Designing a minibinder against a DUF3575 domain-containing protein

The target is a DUF3575 domain-containing protein from the FCB group of bacteria, and its sequence may represent just one domain.

Target sequence: MRKSPEEVTGKAARYRTDKTHNRRNSMRTAITILILLTAVSFAEEFNRHSFSIAFMPYPEAYRYPDVAYEYAFTKNDAIGFSTTLGVVNRFAYTRKIGYFCLAAGIGYASANLDIDDATRLYTVTAEYRQSFGDNFYTKLVAGGLFASDLPEDMPWIPILQLGFGYGF

Starting design: MKKEKVYELIVKVYEKRVKKLEKKFDNGEVSSKEYVILLFRANYDYHHAMFILPFGNDDEIDELEEELEEELEQ

Predicted complex (target, then binder):
């Protein structure tokens, strides 16, 4: 709950550029105005963070939930990490475009997080998200998973998931 | 009815494949990469079967049912 980060307070005191005379009051005013303009610019109502869990549409048949964390660095752009019980692990960039989000990801898959004996993969997905209130959403995900080690009669694997997320 | 039975068969076959695969991995019979590729195959076949169930015709569903029952008998 409480942090004990003496490290954070120490770093700010070491910057040398704060020694300029005659401009400190103007500098403080300019910095204050910049902070306020930045805060207003970032006061748009959108959640910066989300956690989500997703499954195939038939929950009894798909026992590998995908758990994800996502960080939105703009209203329409996010990066995230997701894992399916440690077996499939990927990073993805997500872009909101109209009614849908498009995402592309890279990662690896292996049992027990064995990076040295793993298949490399990428994903391309579209997502539809339906919000409920300010913080919750459902999502429908459709797309494909591509890996270099797949047999020729299975060149890619469909992704179809229904999920639930919490943003804040 | 018949779609409910086939749904249960799809689930049972998937669980059987995954359980067998997990035993092979635990016994050292497959590598970590091989485990994942076989799991992907099981997932791929599951998706295909679950697509046939709502959108397939009666012949496709009957063929799927027969294949699933044959696999469970092995």

The 74-residue binder meets the target mainly through its second helix. Binder Val36 and Phe40 lie against the target's strands, while binder Lys33 and Arg41 form salt bridges with the target's loop residues Asp149 and Asp153. Binder Ser31 and Ser32 hydrogen-bond to target Asp117, and Phe25, on the first helix, rests against target Ala111 and Asn112.

All structures and outcomes here come from computer prediction, with nothing measured in an assay. Each design is compared with the baseline, the best design up to that point.

What does Y35R do, given that binder Tyr35 rests against target Ala111? The design ranks worse. Arg35 only grazes target Tyr64, Val87 and Ala111, and binder Ser31 and Ser32 lose some of their hydrogen bonds. A flexible, charged side chain probably covers this largely nonpolar patch less well than a ring.

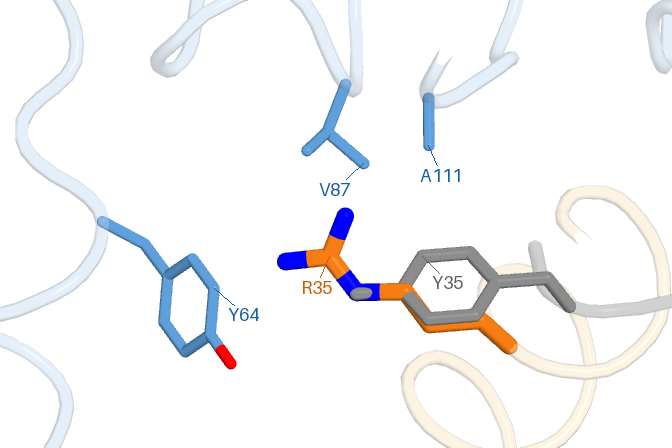
Y35R beside target Tyr64, Val87 and Ala111, with the old side chain in gray, the new one in orange and target residues in blue. Only one of the repeated predictions is pictured each time, with dashes for its possible hydrogen bonds; only those that persist from model to model count as bonds in the text.

Binder Arg41 pairs with target Asp153 and leans on Met154, so how does R41Y fare? It is predicted to impair binding severely, and the binder can no longer be placed reliably. Tyrosine lacks the positive charge needed for the salt bridge, which is a likely cause.

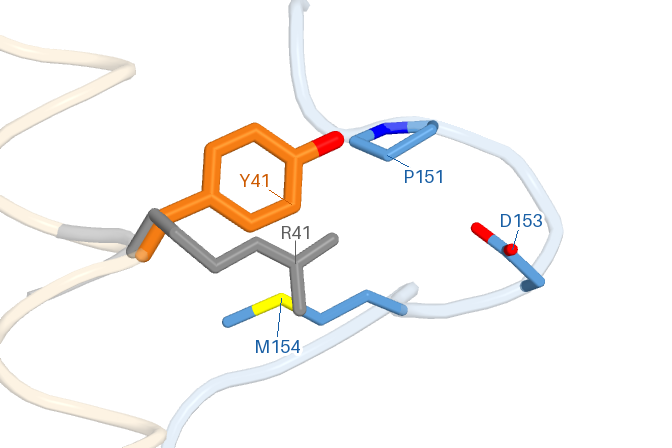
R41Y with target Pro151, Asp153 and Met154.

What follows from E22Q/K33M/Y44M/M50L? Binder Glu22 brushes target Tyr64, Lys33 contacts Asp117 and Ala118 and pairs with Asp149, Tyr44 touches Met154 and Pro158, and Met50 has no stable partner. This design ranks far worse, with no dependable model of the complex. Removing the charge of Lys33 may contribute, but the edits cannot be judged separately.

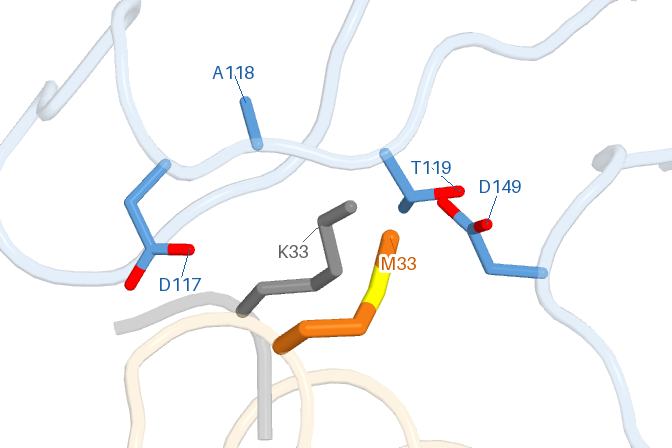
K33M, overlaid on the baseline's pose, with target Asp117, Ala118, Thr119 and Asp149.

How does Y35L compare, putting leucine where the binder's tyrosine meets target Ala111? It underperforms in silico. Leu35 still touches Ala111, while binder Ser32 trades hydrogen bonds with Ala111 and Asp117 for ones with Ser110 and Asn112. Since both arginine and leucine fall short, the position may need the broad, flat shape of an aromatic ring.

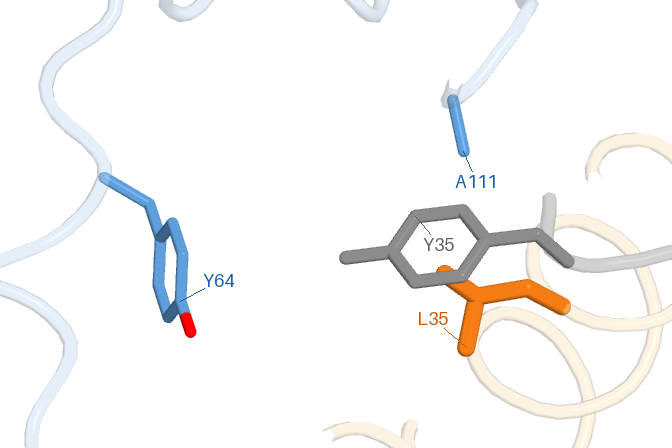
Y35L with target Tyr64 and Ala111.

What is the effect of Y7S/I37V/L39I/R41F? Binder Tyr7 has no regular partner, Ile37 touches target Thr119 and Asp149, Leu39 touches Tyr64, and Arg41 pairs with Asp153. The result is expected to be a much weaker binder, and its placement is uncertain. Losing the Arg41 salt bridge is a plausible explanation, though the other edits may add to it.

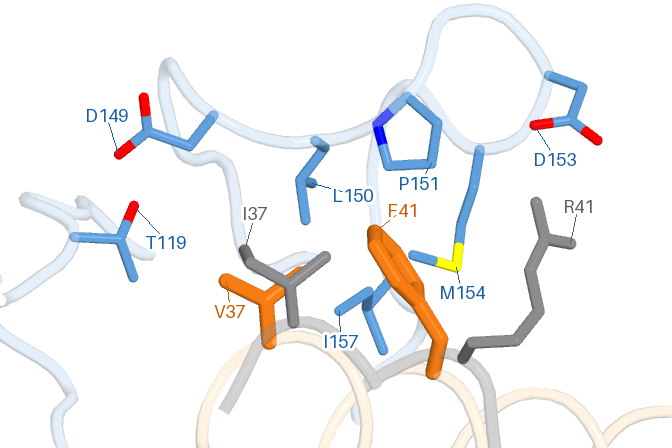
R41F and I37V, overlaid on the baseline's pose, near target Thr119, Asp149, Pro151, Asp153 and Met154.

Binder Phe40 sits among target Val88, Ala109, Leu145 and Ile157, so what happens with F40Q? The edit is predicted to be strongly deleterious and leaves no trustworthy pose. Those neighbors are all hydrophobic, and a smaller, polar amide would probably cover them poorly while finding few hydrogen-bond partners.

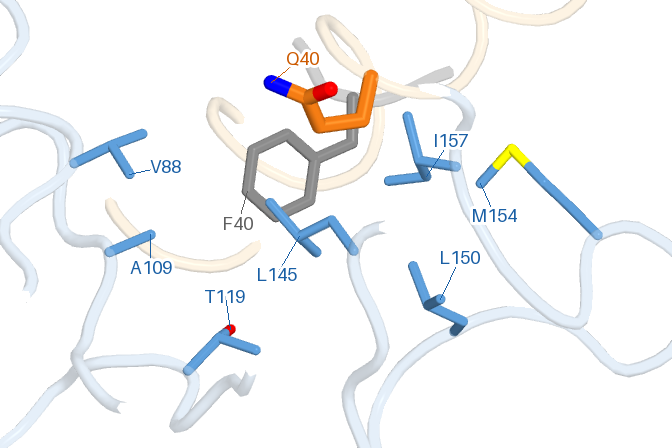
F40Q among target Val88, Ala109, Leu145 and Ile157.

Where does Y14F/E15R/S32N/Y44K rank? Binder Tyr14 skims target Tyr64, and Glu15 skims Glu60 and Arg63. Binder Ser32 contacts target Ala111, Asp114 and Asp117, and Tyr44 contacts Met154 and Pro158. The design ranks better and becomes the baseline, carrying all these edits forward.

Phe14 now lies against target Glu60, and Arg15 forms a salt bridge with it. Asn32 adds hydrogen bonds to target Asn112 and Asp114, while Lys44 keeps the Met154 contact. Elsewhere, binder Tyr46 bonds to the backbone of target Pro59, and binder His47 reaches Leu160. Replacing a like charge near Glu60 plausibly helps, but this comparison cannot divide the credit.

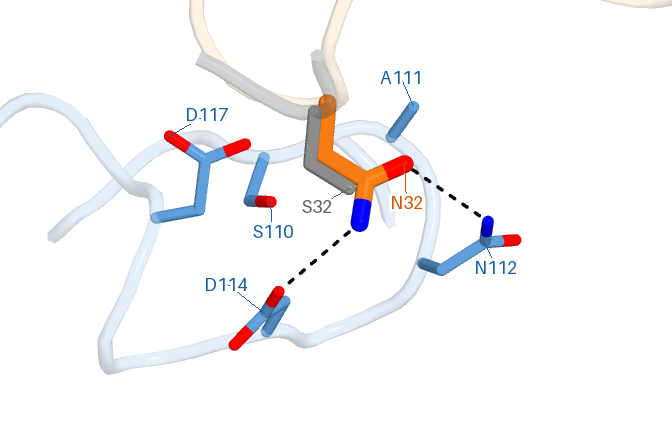
S32N with target Ser110, Ala111, Asn112, Asp114 and Asp117.

What does K20E/Y35F/L39M/I52T change? Binder Tyr35 touches target Ala111 and Leu39 touches Tyr64, whereas Lys20 and Ile52 make no lasting contact. The set is predicted to be neutral and is not kept. Phe35 preserves the Ala111 contact, Met39 loses Tyr64, and Glu20 and Thr52 remain unengaged. This fits the idea that the ring at position 35 matters more than its hydroxyl, although the edits could offset one another.

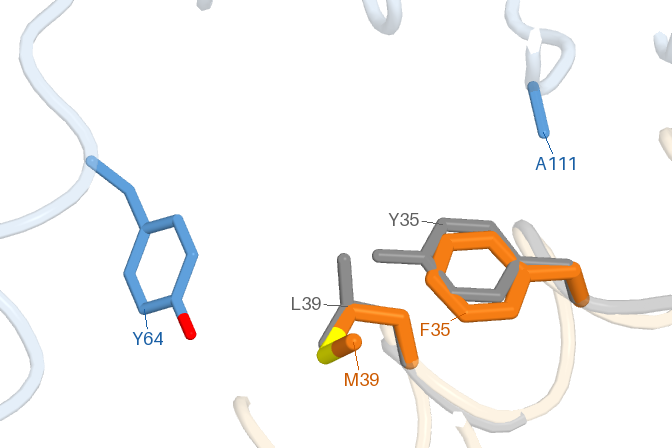
Y35F and L39M with target Tyr64 and Ala111.

With binder Arg15 salt-bridged to target Glu60, how does R15Q perform? It ranks about the same, so Arg15 stays. Gln15 still lies against Glu60 and hydrogen-bonds to it, suggesting that a neutral polar partner can stand in for a positive one here.

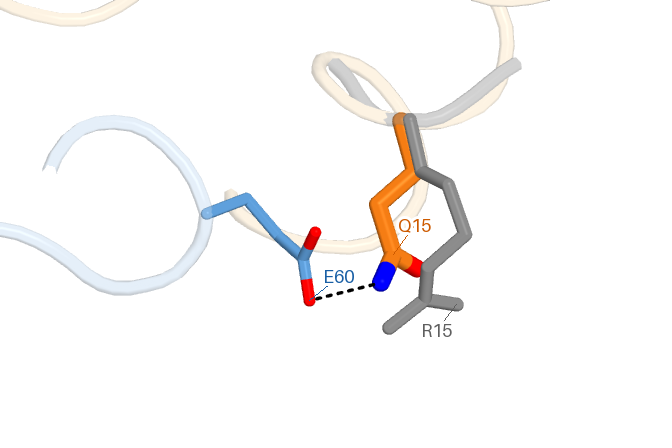
R15Q with target Glu60.

In the baseline, binder Met50 touches target Tyr58, so what comes of M50V? The edit is predicted to impair binding. Val50 holds no steady contact, and binder Tyr46 loses both its contact with target Met56 and its bond to the Pro59 backbone. Valine is probably too short to reach Tyr58, and its branched shape is also less suited to a helix.

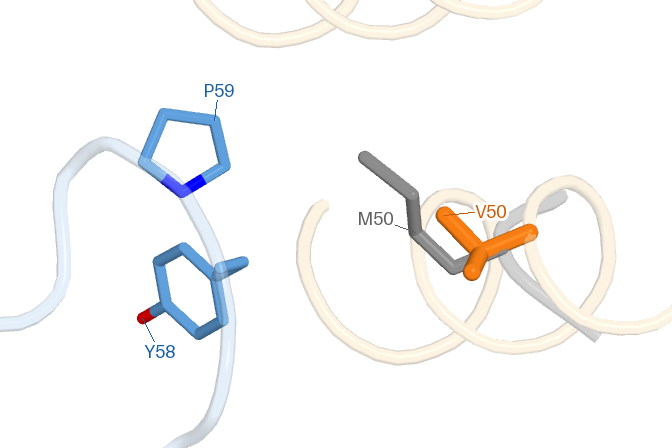
M50V with target Tyr58 and Pro59.

How does E22D/F25Y/N32D/F40Q do? Binder Glu22 lightly meets target Tyr64, Phe25 touches Ala111, Asn32 bonds to the loop from Ala111 to Asp117, and Phe40 occupies the hydrophobic patch around Val88. The design underperforms badly in silico and has no reliable pose. F40Q did the same on its own and may be enough to explain this. Asp32 could also be repelled by the target's nearby aspartates, but that effect is not isolated.

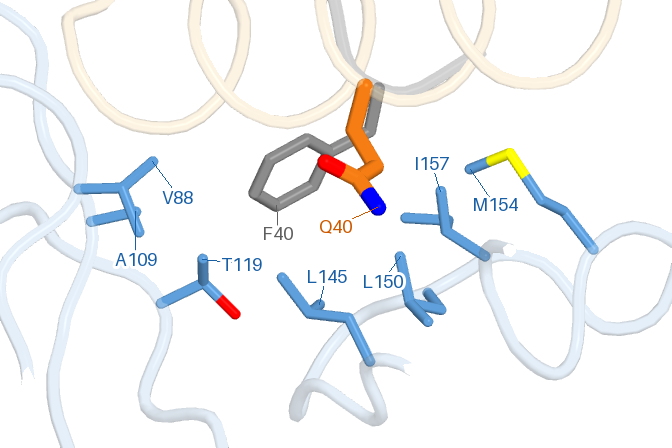
F40Q, overlaid on the baseline's pose, with target Val88, Ala109, Leu145 and Ile157.

What happens when S31D replaces the binder serine that hydrogen-bonds to target Asp117? The ranking hardly moves, and the baseline stands. Asp31 finds no stable partner, and binder Asn32 gains a bond to target Ser110 while losing those to Ala111 and Asp114. The Ser31 bond appears dispensable, perhaps because this edge of the interface can rearrange.

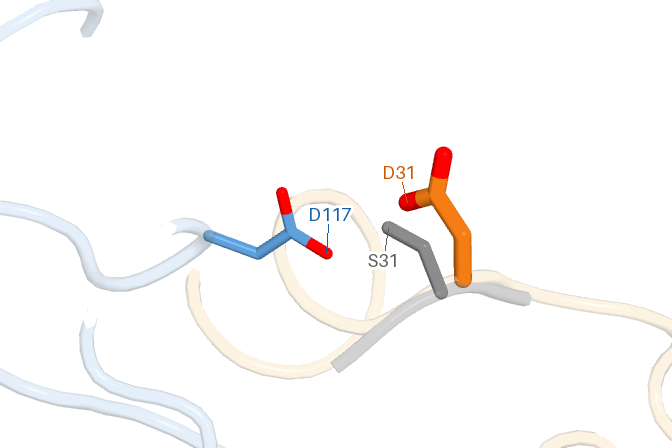
S31D with target Asp117.

What does R41F do alone, where the binder's arginine meets target Asp153 and Met154? It ranks far worse. Phe41 settles against Pro151 and Met154, but the salt bridge is gone. As with tyrosine, the inference is that a ring cannot make up for the lost charge pair.

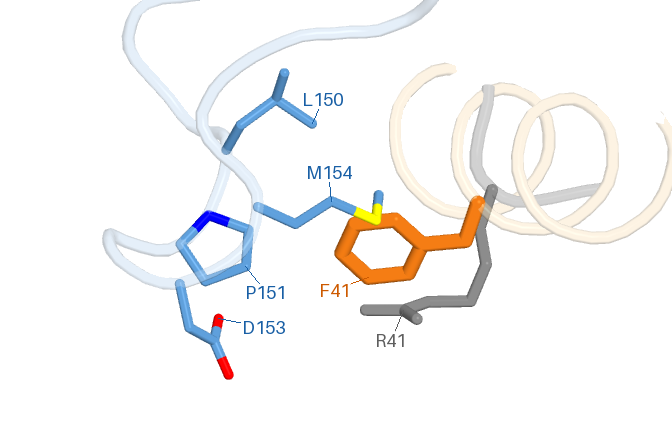
R41F with target Leu150, Pro151, Asp153 and Met154.

How does R15Y/F25Y/R41K/K44I compare? Binder Arg15 and Arg41 pair with target Glu60 and Asp153 respectively, Phe25 touches Ala111, and Lys44 touches Met154. The combination is predicted to be strongly deleterious. Tyr15 and Tyr25 keep their neighbors and Ile44 adds target Ile157, but both salt bridges disappear, with Lys41 only just reaching Asp153 and Met154. Arginine's length and broad charged tip may matter beyond charge alone, though the accompanying edits leave that uncertain.

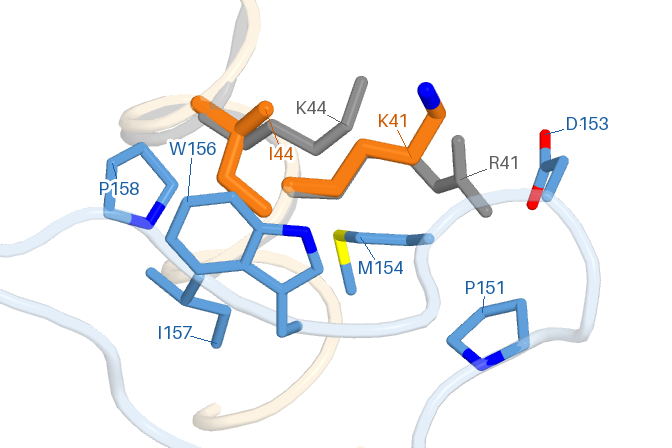
K44I and R41K near target Asp153, Met154, Ile157 and Pro158.

Binder Asn43 makes only glancing contact with target Met56, so what is the result of N43F? It outperforms the baseline in silico and takes its place. Phe43 nestles against target Met56, Ala61 and Tyr64. Binder Val18 and Glu22 also engage Tyr64, and binder Tyr35 reaches Val87, although Ser31 and Asn32 give up some loop contacts. The ring probably fills a hydrophobic space that the small, polar asparagine left open.

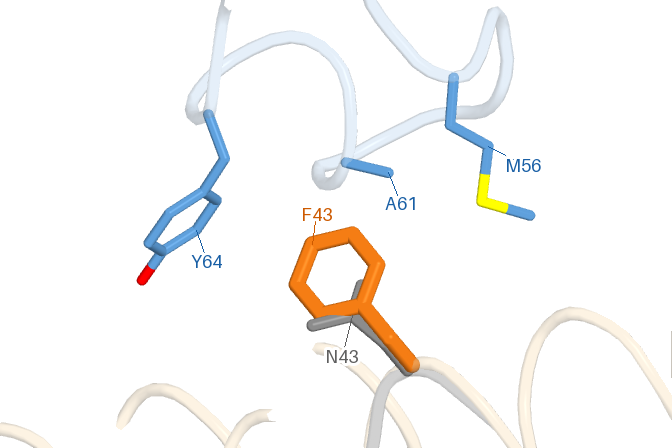
N43F with target Met56, Ala61 and Tyr64.

What does R15E do to this baseline, in which binder Arg15 still pairs with target Glu60? The design is expected to be a weaker binder. Glu15 brings a negative charge close to Glu60, and binder Phe43 loses its contact with Ala61. Since glutamine was tolerated, avoiding repulsion seems to matter more than keeping the salt bridge.

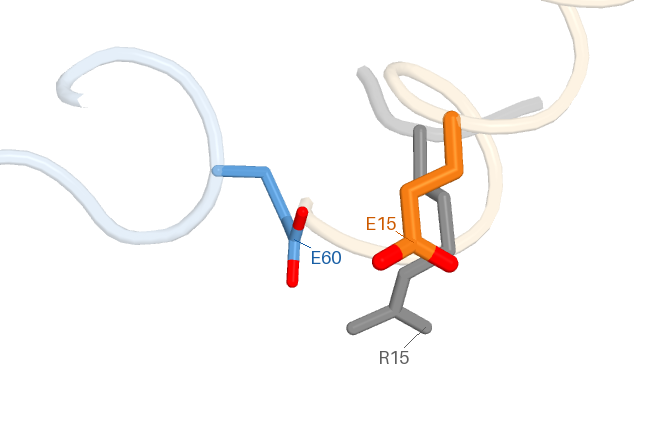
R15E with target Glu60.

Binder Phe14 lies against target Glu60 and Ala61, so how does F14N fare? It is predicted to be neutral and is not adopted. Asn14 only skims target Pro59 and Glu60, while binder Ser31 and Asn32 regain loop hydrogen bonds and a few contacts elsewhere lapse. The ring seems to contribute little, or these shifts compensate for its loss.

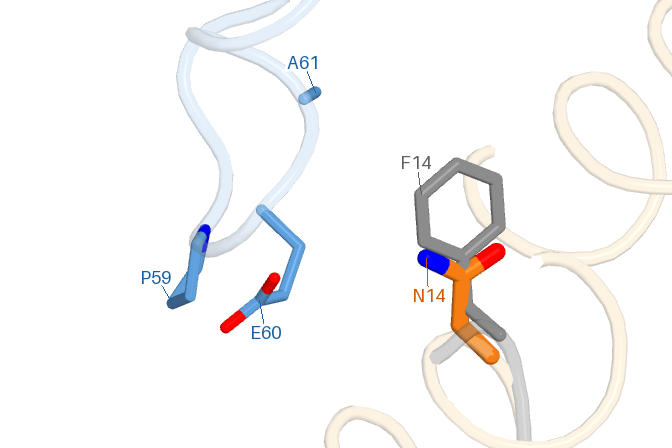
F14N with target Pro59, Glu60 and Ala61.

The best design overall carries Y14F/E15R/S32N/N43F/Y44K. It ranks far better than the start, and its interface is predicted with confidence.

Final design: MKKEKVYELIVKVFRKRVKKLEKKFDNGEVSNKEYVILLFRAFKDYHHAMFILPFGNDDEIDELEEELEEELEQ

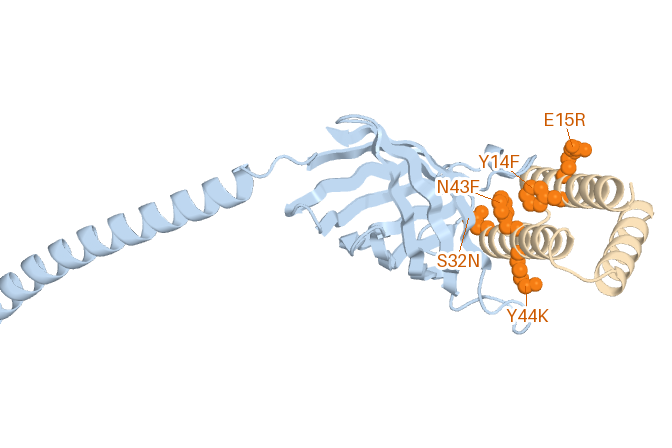
The final complex, with the target in pale blue, the binder in pale orange and side chains that differ from the start as orange spheres.

The predictions favor a binder whose second helix carries the interface. They call for a large hydrophobic ring at binder position 40, against target Val88, Ala109, Leu145 and Ile157, and another at 43, against Met56, Ala61 and Tyr64. Arginine is favored at 41 for pairing with target Asp153. Position 35 appears to want an aromatic side chain beside target Ala111, and position 50 one long enough to reach Tyr58, such as methionine. On the first helix, position 15 accepts arginine or glutamine opposite target Glu60.

Binder positions 14 and 31 look more forgiving. Asn32, Lys33 and Lys44 belong to the best design, but their individual worth is untested. The modelled results argue against glutamine at 40, aromatic rings at 41, arginine or leucine at 35, a short branched residue at 50 and a negative charge at 15.